The target is a bacterial DUF4258 domain-containing protein.

Target sequence: MIKAIVLTRHAIVKMEERKIRFAWVEDAIRNPLWTEPEPRDTTAERRFARIGDHGGRMLRVVCVETDDTIRVITATFDRGARNPK

Starting nanobody, numbered sequentially along the chain: EVQLVESGGGLVQPGRSLTLSCAASGFVSSTDVMGWYRQAPGKQRELVAAIGNRITMYADSVKGRFTISRDNAKNSIYLQMNSLRPEDTALYYCAALLGGIGRTYWGQGTQVTVSS

Predicted starting complex, target first:
């Protein structure tokens, strides 16, 4: 079973503030270009996707994967993100 | 512990409206996130709408047609679904995220079928 993507309150606030569409978050969760551990929280990871239909900006999604869900903690456009070679 | 009970599903023609209700038993704070998710056969369970304390998020596919609302006095959330389309056919689940990030509770689902 594919895990449901659930949004925390913080994630909703930041997505609304930053005009981030849920479809972009879903893409980053399901089809990341790369992932890395979240330095501030060992239970979380960062997932990155390029938003190709609008300037190619890099979206970073911080999430926690549980047995049945992927819980979105926050999302932001990361101007400094570079795909590790 | 929280239990969630959905109601209001049914069979409707395209273009019609339905209102789904979800009543929570047990304590859910007004700042805990509640939401509606749906799952069609063979597809993933996807977000439809979420509501926290006065802030909402909608899936792009339903924005402008669906409205989530919350009645804290009744410990309930609602989904007003207007201009229903066949692709809205799914089992609709209520969810509550207690403690912000700790635990997600799910209802059993209510079926919405949009067909001529």
């Amino acid at each position: 079973m594919i895990k449901a993507i659930v949004l925390t309150r913080h994630a909703i606030v930041k997505m609304e503030e930053r005009k981030i569409r849920f479809a972009w978050v879903e893409d980053a969760i399901r089809n990341p270009l790369w992932t890395e551990p979240e330095p501030r929280d060992t239970t979380a990871e960062r997932r990155f996707a390029r938003i190709g239909d609008h300037g190619g900006r890099m979206l970073r999604v911080v999430c926690v994967e549980t047995d049945d869900t992927i819980r979105v903690i926050t999302a932001t456009f990361d101007r400094g993100a570079r795909n590790p070679k | 512990e929280v239990q969630l009970v959905e109601s209001g599903g049914g069979l409707v023609q395209p273009g019609r409206s339905l209102t789904l209700s979800c009543a929570a038993s047990g304590f859910v704070s007004s700042t805990d996130v509640m939401g509606w998710y749906r799952q069609a056969p063979g597809k993933q369970r996807e977000l439809v709408a979420a509501i926290g304390n006065r802030i909402t998020m909608y899936a792009d596919s339903v924005k402008g047609r669906f409205t989530i609302s919350r009645d804290n006095a009744k410990n309930s959330i609602y989904l007003q679904m207007n201009s229903l389309r066949p692709e809205d056919t799914a089992l609709y689940y209520c969810a509550a995220l207690l403690g912000g990030i700790g635990r997600t509770y799910w209802g059993q689902g209510t079926q919405v079928t949009v067909s001529s």

All structures and binding effects described here come from computation rather than experiment.

Our model suggests that V33Y, in CDR1, greatly hinders recognition of the target. V33 rests against target T8, R9 and I12, whereas the tyrosine mutant cannot be placed reliably on the target. The ring is probably too large for this site, and the starting sequence remains the working design.

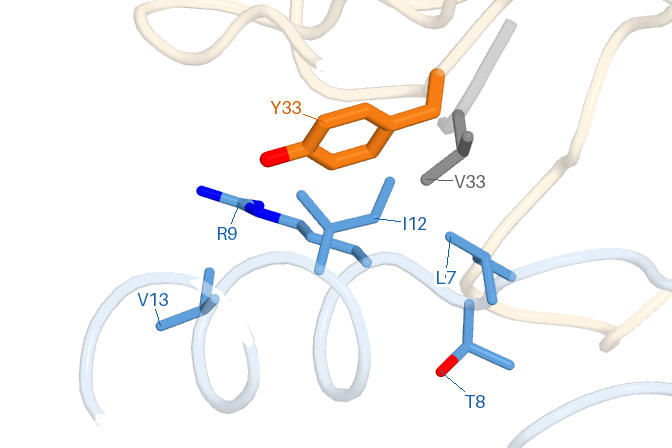
V33Y, with the old side chain in gray, the new one in orange, and target L7, T8, R9, I12 and V13 in blue. These views use one predicted model apiece and draw its polar contacts as dashes; the text follows the consensus of the predictions, so the two can differ.

In this binder, G102E does not appreciably alter predicted binding. The CDR3 glycine only grazes target R71, while the glutamate hydrogen-bonds to it through the backbone. Such a bond needs no acidic side chain, which may explain the lack of benefit. The change is not kept.

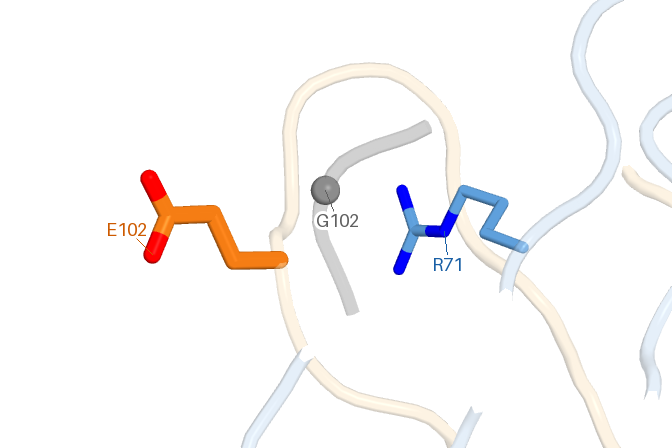
G102E beside target R71.

If I101T is made, binding to the target is likely to be comparable. Neither residue makes a lasting target contact from this CDR3 position, so a smaller, more polar side chain seems to matter little. I101 stays.

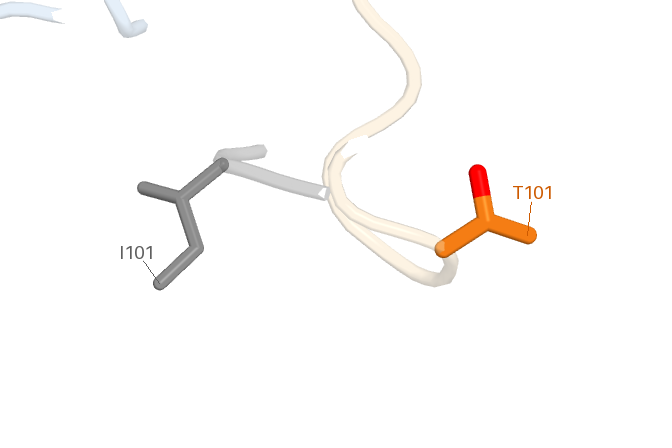
I101T, with the old binder overlaid on the new pose and no target residue close enough to show.

According to the prediction, L97H makes the binder worse at holding the target. L97, in CDR3, lies against V6 on a target strand, and the mutant has no dependable binding pose. The polar imidazole may be a poor partner for that valine, and leucine is retained.

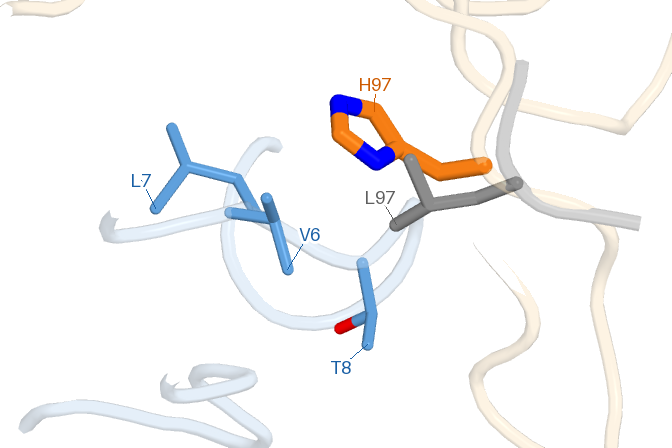
L97H with target V6, L7 and T8.

Our model suggests that M57E, in CDR2, has little effect on recognition. Methionine contacts target L7, I12 and M15; glutamate keeps L7 and M15 but brings its charge close to target E16. Elsewhere, binder T104 gains a hydrogen bond to target R71, and binder Q44 loses one to target R30. These contacts do not readily explain why the charge is tolerated. The change is set aside.

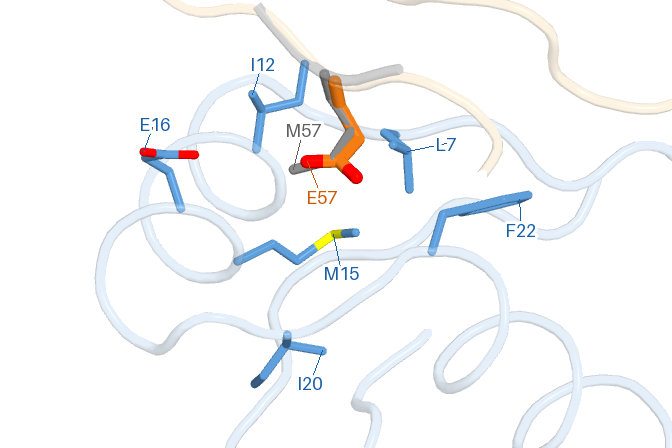
M57E among target L7, I12, M15, E16, I20 and F22.

In this binder, V33L is predicted to reduce binding. Valine's fit against target T8, R9 and I12 gives way to an uncertain pose. Since leucine is also hydrophobic, this result and the tyrosine mutant together suggest a limit on size or shape. V33 is kept.

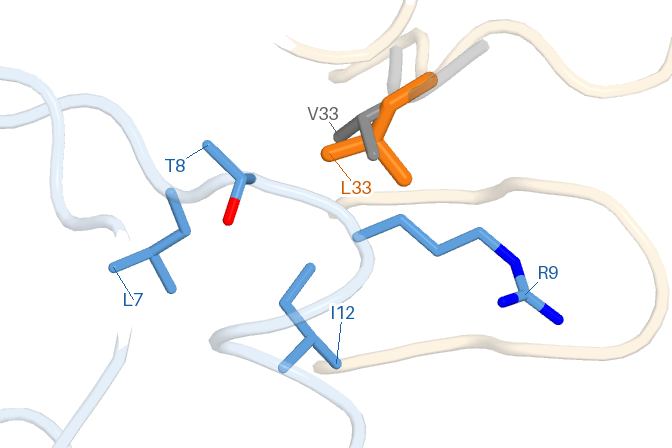
V33L with target L7, T8, R9 and I12.

With L97W, binding is likely to be far poorer. Leucine touches target V6, but the tryptophan mutant yields no trustworthy arrangement from which to read new contacts. The broad, rigid indole may be hard to accommodate along this strand, and the working design is unchanged.

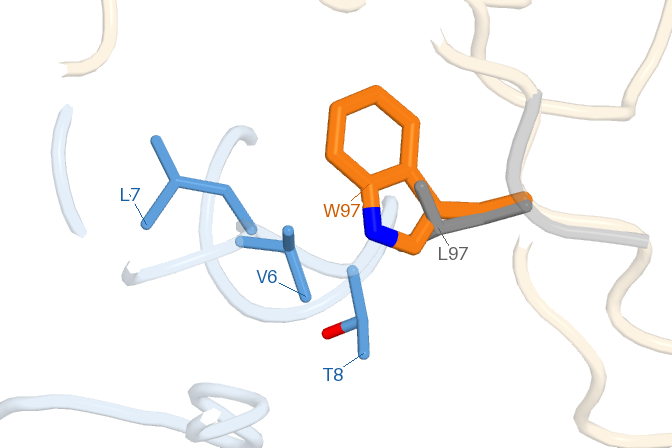
L97W overlaid on the earlier design's pose, with target V6, L7 and T8.

According to the prediction, M57Y leaves the binder no better or worse at holding the target. Tyrosine preserves the contacts with target L7, I12 and M15, reaches E16 and F22, and hydrogen-bonds to the target backbone at I20 and F22. Binder I55 also meets target R9, while binder R103 and T104 bond to target R71. Why these additions bring no advantage is unclear, and the mutant is not carried forward.

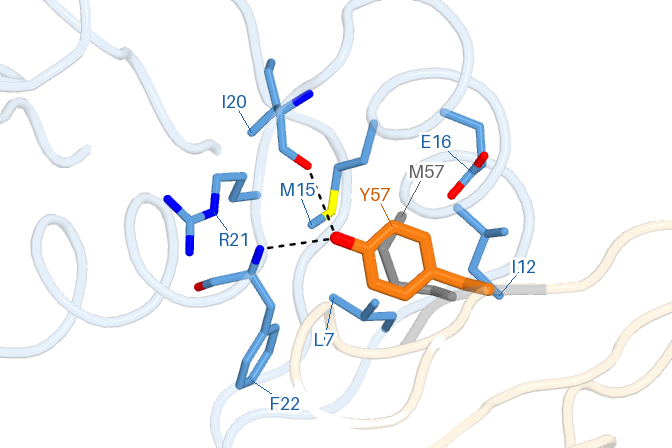
M57Y among target L7, I12, M15, E16, I20, R21 and F22.

Our model suggests that G99E, in CDR3, greatly enhances recognition of the target. Glycine has no persistent contact, whereas glutamate lies against target T8 and hydrogen-bonds to the backbone of target R9. R9 sits at the start of a helix, where exposed backbone amides generally suit a carboxylate, a plausible source of the gain. Binder Y37 also gains a hydrogen bond to the backbone of target I5, while binder L97 leaves target V6. G99E enters the working design.

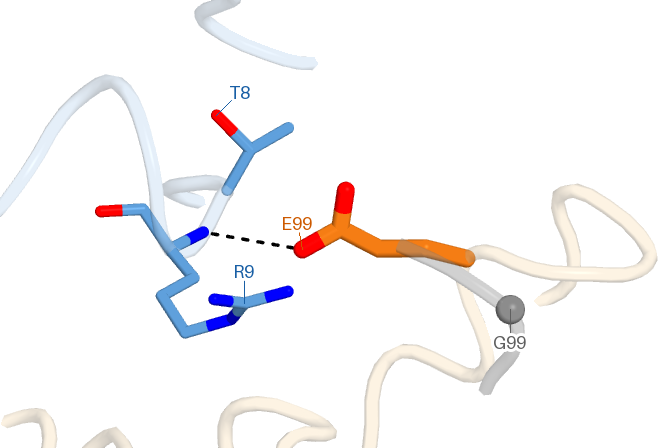
G99E beside target T8 and R9.

In this background, M57I boosts predicted binding. Methionine here contacts target L7, I12, M15 and E16, and isoleucine keeps only the hydrophobic partners, which its less flexible side chain may fit at a lower entropic cost. Elsewhere, binder D32 gains a salt bridge to target R9, binder Y37 shifts from target V6 to I5, binder L47 loses target L7, and binder K63 approaches the like-charged target R21. The benefit may therefore not be wholly local. M57I joins G99E in the working design.

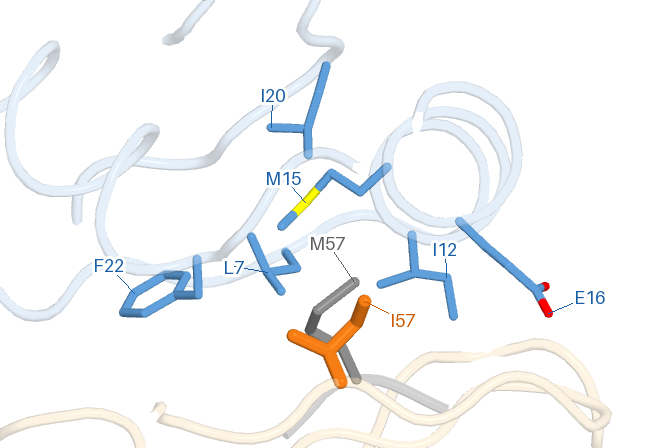
M57I among target L7, I12, M15, E16, I20 and F22.

If L97I is made, binding is likely to be poorer. In the working design, L97 now rests on target T8 and R71. Isoleucine contacts target V6 instead, as does binder Y37. Branching closer to the backbone may keep the side chain from spanning T8 and R71, and leucine stays.

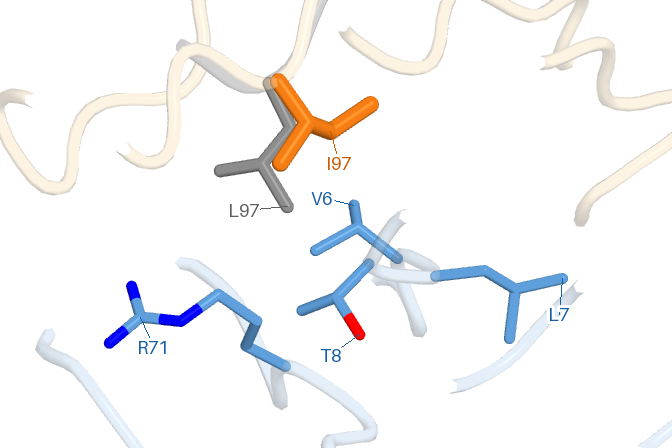
L97I with target V6, L7, T8 and R71.

According to the prediction, E99T makes the binder much worse at holding the target. E99 now touches target T8 and R9, engaging R9 through both a salt bridge and a hydrogen bond to its backbone. Threonine, shorter and uncharged, sustains none of this. Target R9 also loses its salt bridge to binder D32 and its backbone hydrogen bond with binder T31, suggesting that glutamate steadies a wider network. E99 is retained.

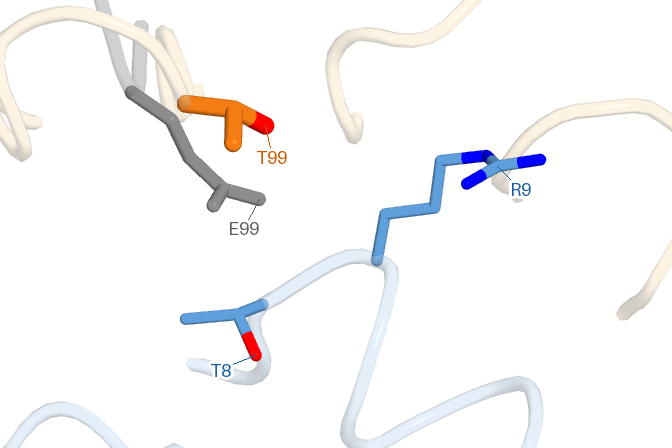
E99T beside target T8 and R9.

Our model suggests that A50L, in CDR2, severely hinders recognition. Alanine only brushes target L7; leucine makes fuller contact with it, but the salt bridge from binder E99 to target R9 disappears. The contacts alone do not account for so large a penalty, though the extra bulk may disturb how the two surfaces meet. Alanine is kept.

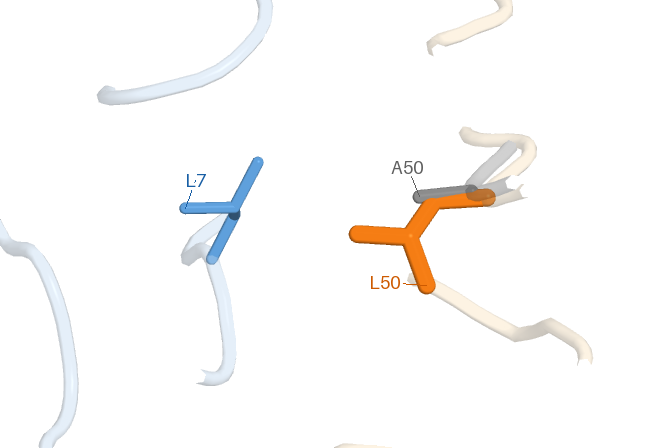
A50L next to target L7.

In this binder, I55E leaves predicted binding essentially unaltered. I55, in CDR2, lies along the target helix at I12, V13 and E16. Glutamate gives up I12 and forms a salt bridge with target R9, while binder T56 gains a backbone hydrogen bond to target E16. Binder E99 loses its own packing and salt bridge with R9, so the gains and losses may cancel. The change is not adopted.

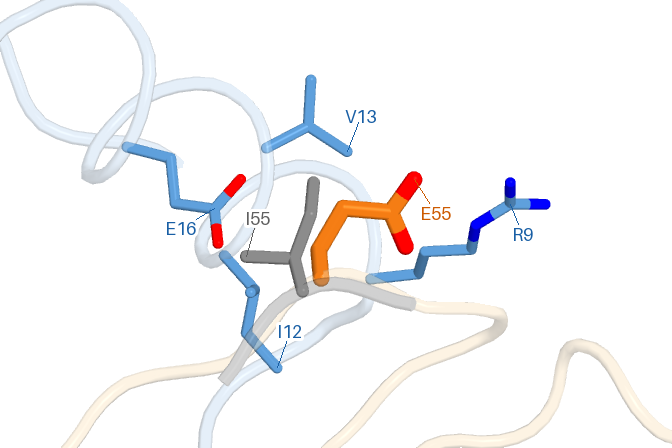
I55E with target R9, I12, V13 and E16.

With T31D, in CDR1, binding is likely to be poorer. Threonine nestles against target R9 and hydrogen-bonds to it through both backbone and side chain. Aspartate scarcely reaches the arginine, and neighbouring binder D32 loses its salt bridge to it. Geometry appears to matter more here than added negative charge, and T31 stays.

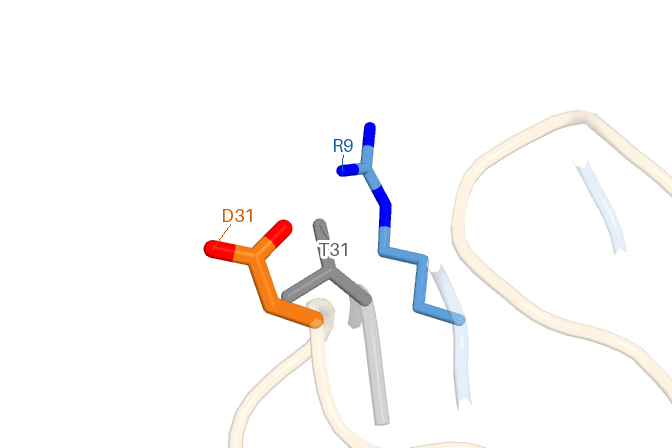
T31D next to target R9.

According to the prediction, I55N makes the binder no better or worse at holding the target. Asparagine keeps the contacts with target I12, V13 and E16 and adds a hydrogen bond to E16, as does the backbone of binder T56. Binder E99 again loses its salt bridge to target R9. The position seems to accept polar residues without profiting from them, and isoleucine is retained.

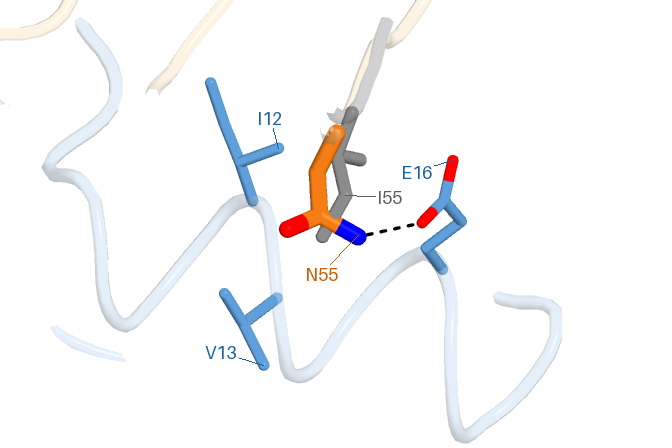
I55N with target I12, V13 and E16.

Our model suggests that G102E, now made alongside G99E/M57I, does not noticeably affect recognition. Glycine already forms a backbone hydrogen bond to target R71, and glutamate simply preserves it. New hydrophobic contacts with target V6 and F22 may offset the bonds that binder T31 and D32 lose with target R9. The working design keeps glycine.

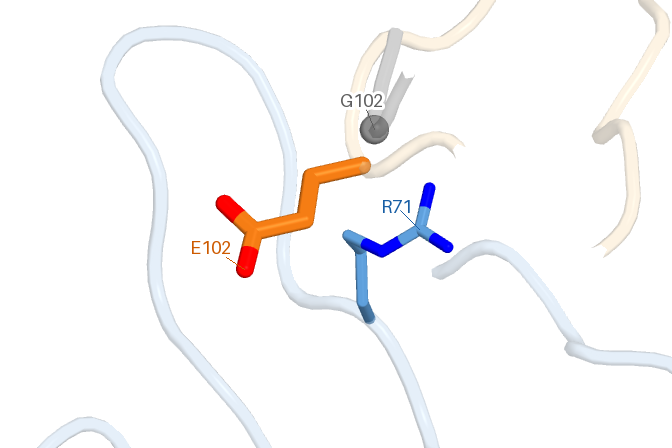
G102E in the G99E/M57I background, beside target R71.

In this binder, T104S is expected to reduce binding. At this CDR3 position both residues only skim target V6 and T69, so the contacts offer no explanation. Threonine's branched side chain might help to hold the loop in shape, and it is kept.

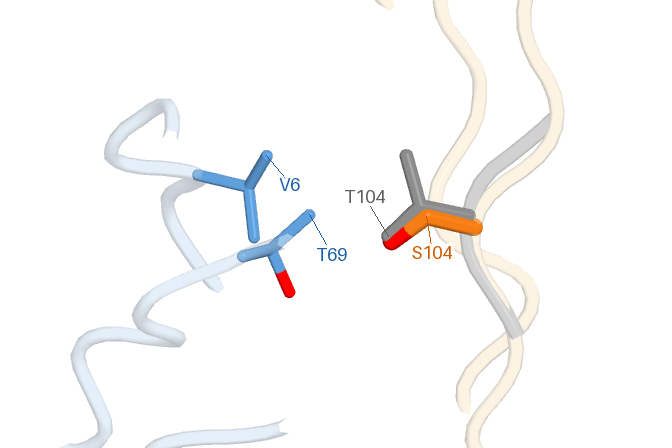
T104S with target V6 and T69.

If L97Y is made, binding is likely to be comparable. Tyrosine retains target T8 and R71, adds V6 and hydrogen-bonds to R71. In exchange, binder E99 loses its contact with target T8 and its salt bridge to R9, and binder G102 loses its bond to target R71. Size alone thus seems not to govern this position, although histidine and tryptophan were assessed in a different background. The change is not taken up.

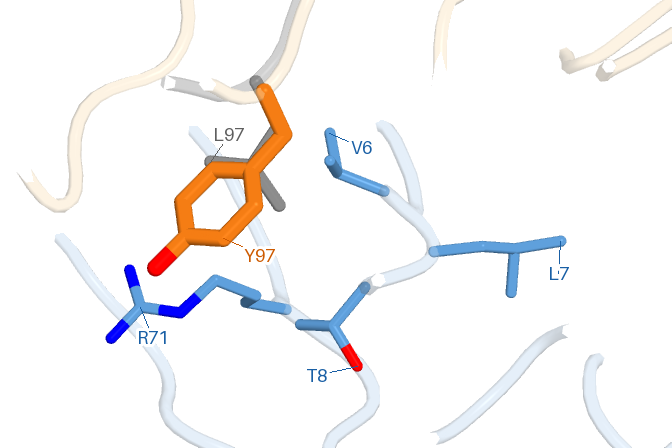
L97Y with target V6, L7, T8 and R71.

The best design overall is G99E/M57I, which has a confidently modelled interface and is predicted to bind far better than the starting nanobody.

Final sequence: EVQLVESGGGLVQPGRSLTLSCAASGFVSSTDVMGWYRQAPGKQRELVAAIGNRITIYADSVKGRFTISRDNAKNSIYLQMNSLRPEDTALYYCAALLEGIGRTYWGQGTQVTVSS

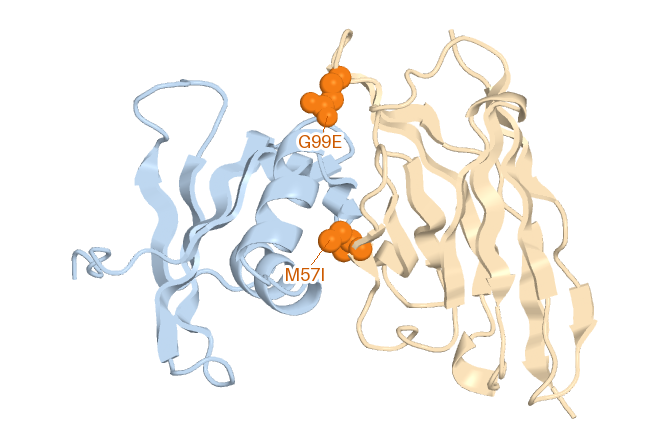
The whole complex, with the target in pale blue, the binder in pale orange and the G99E/M57I side chains as orange spheres.

The predictions favor, above all, a binder that engages the start of the target helix at T8 and R9. Glutamate at binder position 99 reaches both the backbone and the charge of R9, and is strongly preferred to glycine or threonine. Binder T31 and D32 complete this network, but further acids at 31 or 55 bring no gain. The target's hydrophobic patch of L7, I12 and M15 is best served by isoleucine at binder position 57, with small residues at 33 and 50, namely valine and alanine. Along the target strands, leucine or tyrosine suits binder position 97, while framework Y37 and W106, which were not varied, cover target A4 to V6.

Binder positions 55, 101 and 102 tolerate the polar replacements tried. The predictions argue against added bulk at 33 or 50, against histidine, tryptophan or isoleucine at 97, and against aspartate at 31 or serine at 104. They appear to reward a close fit that preserves the network around target R9 more than the mere addition of contacts.